Side-chain changes in a minibinder against RNA polymerase subunit beta

The target was DNA-directed RNA polymerase subunit beta from Actinomycetota, possibly a single domain of it.

Target sequence: MTDSGRNVPRRPVQFGPDELEAHGGTLPGPAELTEIAHETAAVLVGTGRAVDDPDVTARLVALVDDLGLSTVADLWASRPARTLPGALWRLYAVREWVRRQPVEASREYAAGMRFTDVAHAVAGVAEPPGPDEVKALADEILTGVFDGDLAVALERAAAFAAVIAAGRAEMAHDRDDSDPATAGALTTSGAAMQRTGEDLVACAALWRADELD

Starting binder sequence: MKENLLRLFALMERFLRRRRRRRSSNYLLRRFFNDIFGIDDDDDDDEFWREIEEDPDGMPRFSRRIFELIEQ

Predicted structure:
Amino acid sequence: MTDSGRNVPRRPVQFGPDELEAHGGTLPGPAELTEIAHETAAVLVGTGRAVDDPDVTARLVALVDDLGLSTVADLWASRPARTLPGALWRLYAVREWVRRQPVEASREYAAGMRFTDVAHAVAGVAEPPGPDEVKALADEILTGVFDGDLAVALERAAAFAAVIAAGRAEMAHDRDDSDPATAGALTTSGAAMQRTGEDLVACAALWRADELD
Amino acid sequence: MKENLLRLFALMERFLRRRRRRRSSNYLLRRFFNDIFGIDDDDDDDEFWREIEEDPDGMPRFSRRIFELIEQ
């Protein structure tokens, strides 16, 4: 302990939990955290697909849910969009958004269906879904990551994103004159959702080529 | 399956040791949801973020589920 009386805080200084752990030297660094993100994604997908048992698949989804959205974001959200953990994060985030805002998700999906016949067919929904139906669709898409062909699950997620993006573009167009601030926000988030869909299509192609890591 | 689940547990334990040392502001989550879903920090979205900020630490449930699966 270096004692520099004029620099010592007026209250007693003691190590907090964070400082004590820093002295341990066993904490993972940035490179190890990156490796953990990719390996957890690979282990989850590999386990579900190897077992090929719906009961195990449901419990693997429940494992991710047990961690919670904030933890899963810290684990995977910083990974590039065209990696396995980046793709899994996006599927999980979309499903969590739909679960928490099902009325808005349903509205946007319905608006988009008129302009995305291919995306509508790939997503497997023939008529405009209500809030409960869009939640079930998002659940089904995420579950497919663990119990089916991953590339198909990624393509279904991409189609879902494309329909939402088209819906946001239509809703923005309807508001260009009457509510330009809302129209601008819908255009921006619609463009981001469109990019997510494009990244997920690319991920499906990478997976088929045995190049999605 | 047992080896994979034990590996997953070890990786998450490593990760969460680092995470618990940080005071998370949910920065990555907020940035992503703002960019992709248009959910920001204004008053209309406060309930959304409050629900997420109140989520409990899920590691105990995660750990229990892992070891239940291993025992089968």

Every structure and binding outcome described here was computed, not measured.

1. The first variant carried R7Y, in the binder's first helix, where the arginine had formed a salt bridge with target E39. Its predicted engagement with the target intensified, and it became the baseline, the design against which the next changes were judged. The tyrosine hydrogen-bonded to E39 and also rested against target V43. It probably helped by keeping a polar link to the glutamate while covering a nonpolar neighbor with its ring. Elsewhere, binder Q72 gained a hydrogen bond to target R59, and binder R61 lost its salt bridge with target D66.

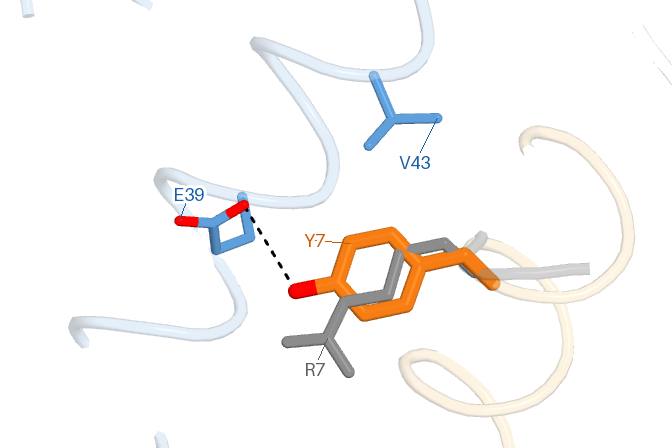
R7Y with target E39 and V43; in all close-ups the old side chain is gray, the new one orange and the target's residues blue. Dashes in these pictures mark polar contacts in a single prediction; the description keeps to bonds found in a majority of the models.

2. F62S changed a phenylalanine in the binder's fourth helix that had lain against target L63 and L67. The predicted consequence was greatly weakened binding, and the change was dropped. The variant could not be placed on the target with confidence, so its contacts were unknown. Serine is small and polar, and it probably could not fill the hydrophobic space that the ring had occupied beside the leucines.

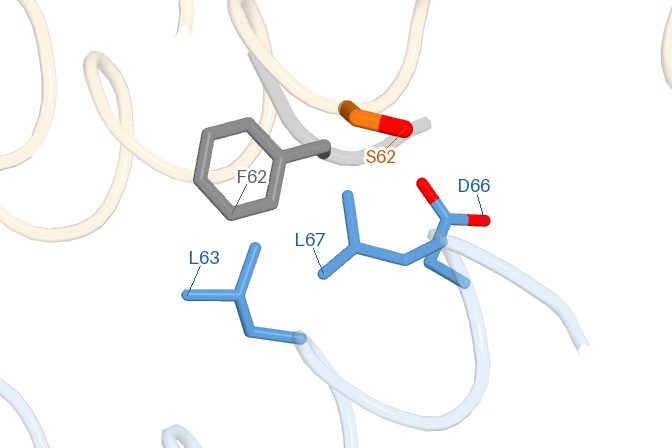
F62S with target L63, D66 and L67.

3. R65L, also in the fourth helix, replaced an arginine that had touched target A62 and L63 and formed a salt bridge with target D66. Modelled binding deteriorated versus the baseline, so the arginine stayed. The leucine gave up those partners and touched target R59 instead, while several contacts shifted in and near the binder's first helix. Arginine offers both a greasy stem and a charged tip, and this site likely used both, which a shorter, uncharged leucine could not match.

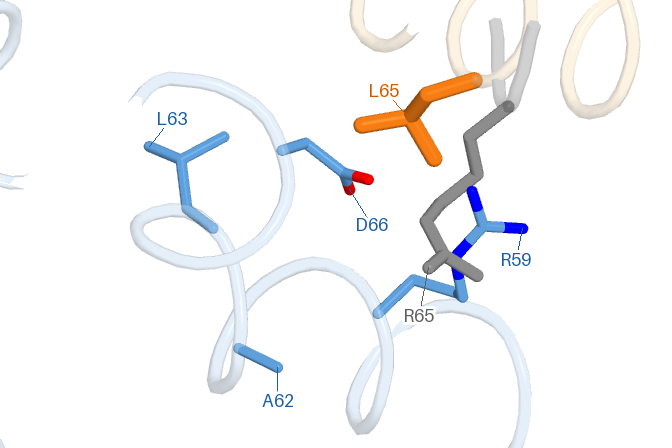
R65L with target R59, A62, L63 and D66.

4. L29F altered the binder's second helix, where the leucine had nestled against target L69, A73 and W89. With the phenylalanine present, the binder's predicted hold loosened sharply, and the change was discarded. The ring still reached A73 and picked up target A77, but it no longer met L69 or W89. Nearby, binder F33 lost touch with target W97. The larger, flatter side chain probably did not fit the leucine's niche and disturbed the packing around it, even though both residues are hydrophobic.

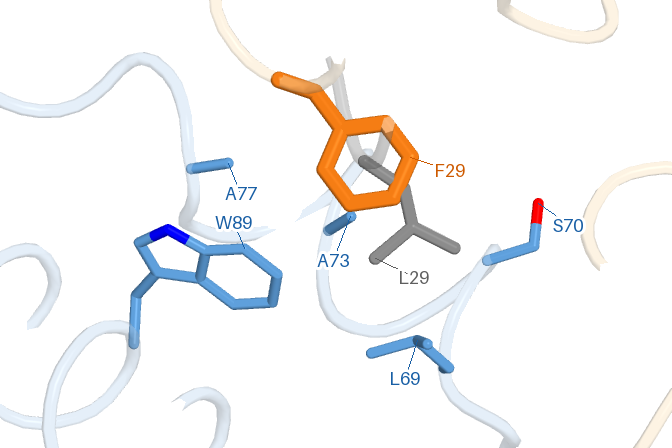
L29F with target L69, S70, A73, A77 and W89.

5. R18W/D45N combined two changes. In the binder's first helix, R18 had lain against target P28 and L33 and hydrogen-bonded to the P28 backbone, while the binder's loop residue D45 had only grazed target Q101. The variant was predicted to be an improved binder, and both changes entered the baseline. W18 kept the contacts with P28 and L33 without the hydrogen bond, and N45 had no lasting partner. Elsewhere, binder E51 gained a salt bridge with target R100, binder F48 reached target Q101, and binder Q72 lost its link to target R59. A broad indole ring plausibly suited the proline and leucine surface, but neither change was tested alone, so the credit belonged to the pair.

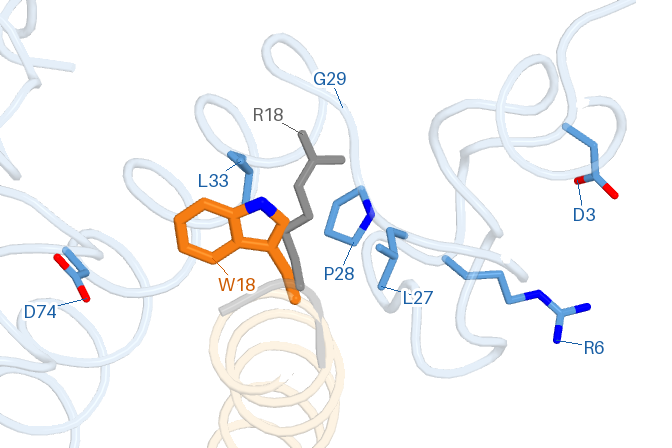
R18W with target D3, R6, L27, P28, G29, L33 and D74.

6. L6M changed a leucine in the binder's first helix that had made no persistent contact with the target. The variant's predicted engagement remained about level, and the baseline was kept. The methionine found no regular partner either. Exchanging similarly sized nonpolar residues outside the contact surface presumably left the interface much as it was.

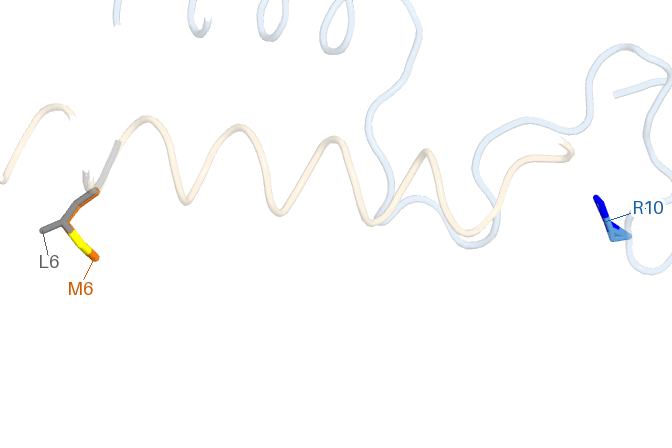
L6M with target R10.

7. F15I replaced a phenylalanine in the middle of the binder's first helix, which had pressed against target L33, D74 and L75. The computed consequence was severely weakened binding, and the phenylalanine was retained. No reliable arrangement of the complex emerged. Isoleucine is hydrophobic too, but it is shorter and branches close to the backbone, so it probably could not span the surface that the ring had covered.

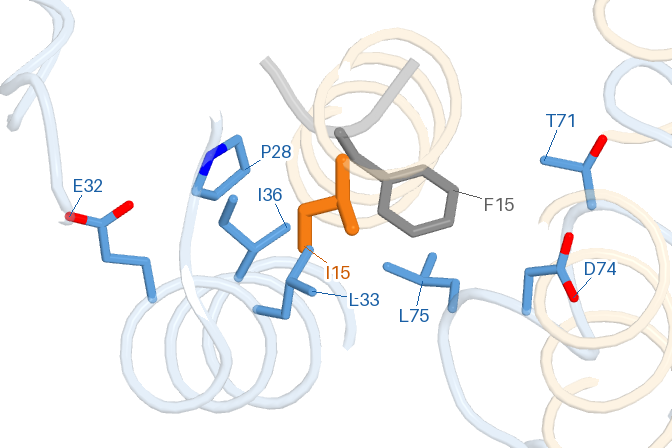
F15I, with the variant laid onto the earlier design's pose, shown with target P28, E32, L33, I36, T71, D74 and L75.

8. R19Y/N26T changed two polar residues of the binder. R19, in the first helix, had hydrogen-bonded to target S70 and T71, leaned on T71 and D74, and formed a salt bridge with D74. N26, in the following loop, had also hydrogen-bonded to S70. Predicted binding fell far below the baseline, and neither change was kept. The variant's position on the target was too uncertain to assign contacts. Disruption of the polar network around S70 and D74 was a likely cause, although this variant could not show how much each change contributed.

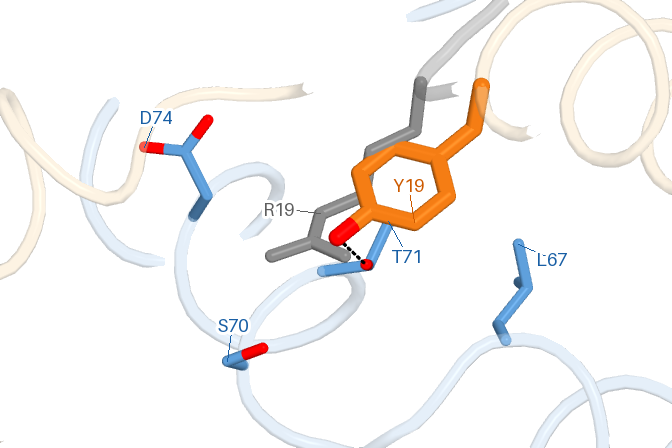
R19Y with target L67, S70, T71 and D74.

9. E51D shortened an acidic side chain in the binder's third helix that had formed a salt bridge with target R100. With the aspartate in place, the modelled hold stayed about the same, and the baseline did not change. D51 made no consistent target contact, probably because it was one carbon too short. Losing the bridge at no evident cost suggested that it had contributed little, as is common for charge pairs exposed to water.

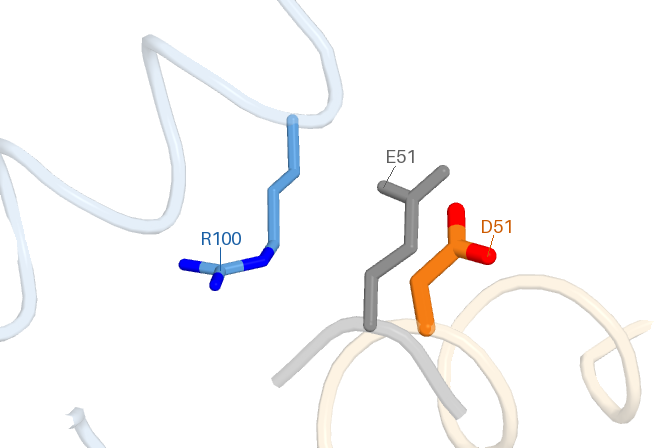
E51D with target R100.

10. F48S, in the same helix, replaced a phenylalanine that had rested against target R100 and Q101. The variant behaved in the predictions as a badly compromised binder and was set aside. The serine did not keep hold of the target. Contacts also moved elsewhere: binder F15 lost target L33 and binder F32 lost target R90, and new hydrogen bonds from binder F37 and D55 did not make up the difference. The ring had probably covered the nonpolar stems of R100 and Q101, and the scattered shifts hinted that it also supported the binder's own fold.

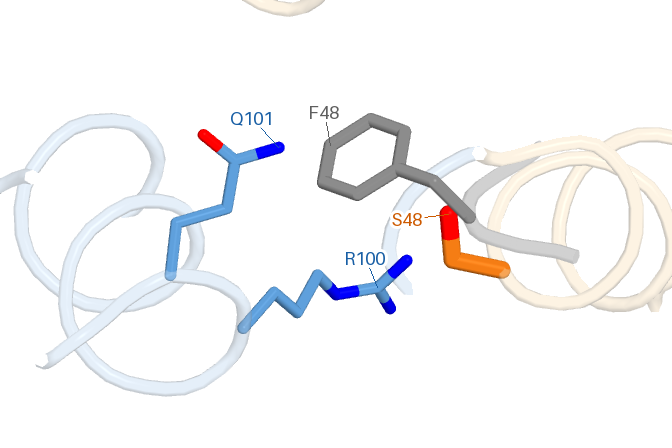
F48S with target R100 and Q101.

11. L16F enlarged a residue in the binder's first helix that had only brushed target T71. Predicted engagement with the target grew stronger, and this variant became the baseline. The phenylalanine settled against both T71 and target L67, likely filling space that the leucine had left open. Binder R65 also came to lie against target D66, while binder R14 lost contact with target P28 and the bridge from binder E51 to target R100 disappeared. The swap that had been costly at binder position 29 helped here, presumably because there was room for a ring.

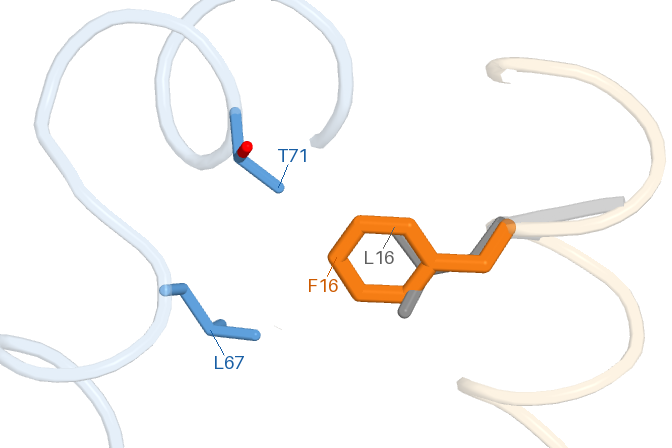
L16F with target L67 and T71.

12. R19D reversed the charge of the binder arginine that had hydrogen-bonded to target S70 and T71 and paired with target D74. The predicted result was much weaker binding, and the change was not adopted. No trustworthy bound structure was obtained. Aspartate lacks arginine's reach and hydrogen-bond donors, so it probably could not maintain that network, and its negative charge may also have been repelled by D74.

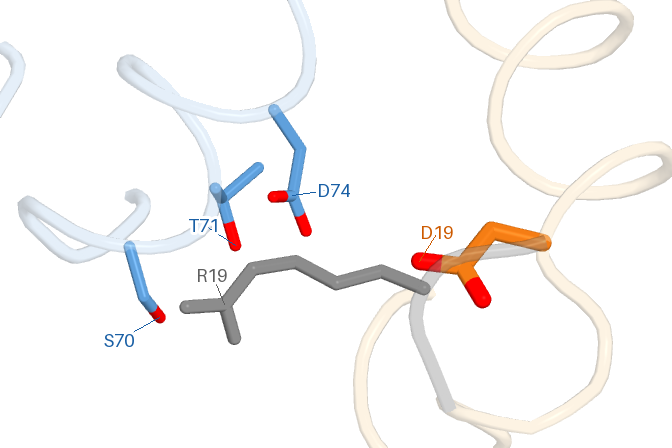
R19D with target S70, T71 and D74.

13. R21E/L69D introduced acids at two binder sites. R21, in the first helix, had touched target L27, and the binder's L69, in the fourth helix, had lain against target R59 and L63. Computed binding deteriorated steeply versus the baseline, and both changes were dropped. E21 still touched L27, whereas D69 had no stable target contact, and binder M1 lost target T47 and V51. Putting a charge in place of a leucine beside L63 looked the likelier cause, but the two changes were never separated.

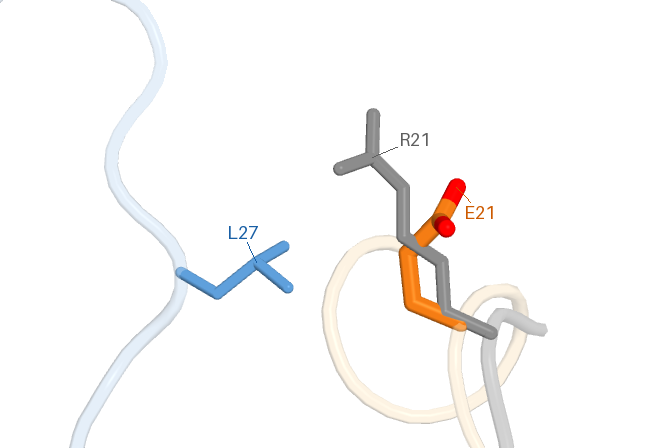
R21E with target L27.

14. I66V trimmed one carbon from an isoleucine in the binder's fourth helix that had touched target L63. With valine there, the predicted hold was essentially preserved, and the baseline kept its isoleucine. V66 still met L63. The smaller residue had the same branched, nonpolar character, which was apparently enough for this contact.

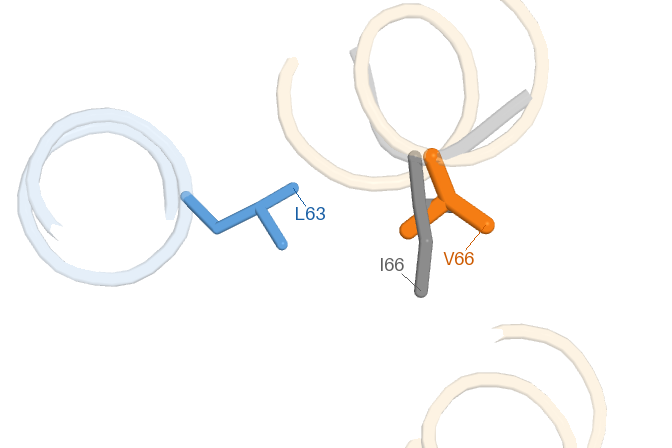
I66V with target L63.

15. R19Y, now on its own, replaced the binder arginine that had engaged target S70, T71 and D74. The variant was predicted to be a far poorer binder and was rejected. Its placement on the target was again uncertain. Thus R19Y could cause a large loss without N26T, whose own effect remained unknown. Since tyrosine and aspartate both fared badly here, the site probably depended on arginine's combination of length, positive charge and hydrogen-bond donors.

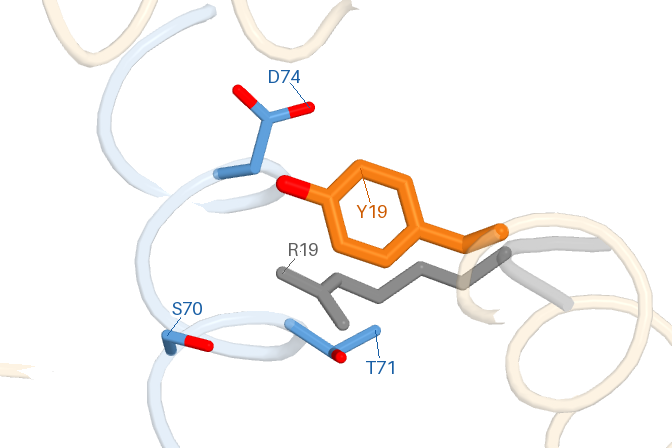
R19Y with target S70, T71 and D74.

The best design overall was variant 11, which carried R7Y/L16F/R18W/D45N. It was predicted to bind far better than the starting design, and its interface was modelled with confidence.

Final binder sequence: MKENLLYLFALMERFFRWRRRRRSSNYLLRRFFNDIFGIDDDDDNDEFWREIEEDPDGMPRFSRRIFELIEQ

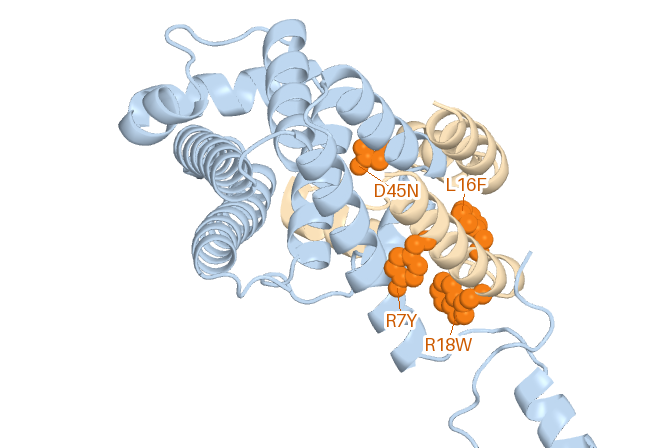
The final complex, with the target in pale blue, the binder in pale orange and the side chains that differ from the start as orange spheres.

For this target, the predictions favored large hydrophobic side chains matched in shape to their sites. On the binder, that meant F15 against target D74 and L75, F62 against target L63 and L67, F48 against target R100, and leucine at position 29 against target L69, A73 and W89. Binder F32, F33 and F37 also covered the target surface around W89, A93 and W97, though they were never varied. Aromatic rings were favored where there seemed to be surface left to cover: binder Y7 by target E39 and V43, F16 by target L67 and T71, and W18, tested only alongside D45N, by target P28 and L33.

Among the charges, the predictions favored binder R19 facing target S70, T71 and D74, and binder R65 facing target D66, while conservative changes at binder positions 6, 51 and 66 made little difference. They argued against shrinking binder F15, F48 or F62, putting a ring at position 29, replacing R19 or R65, and introducing acids at positions 21 and 69 together.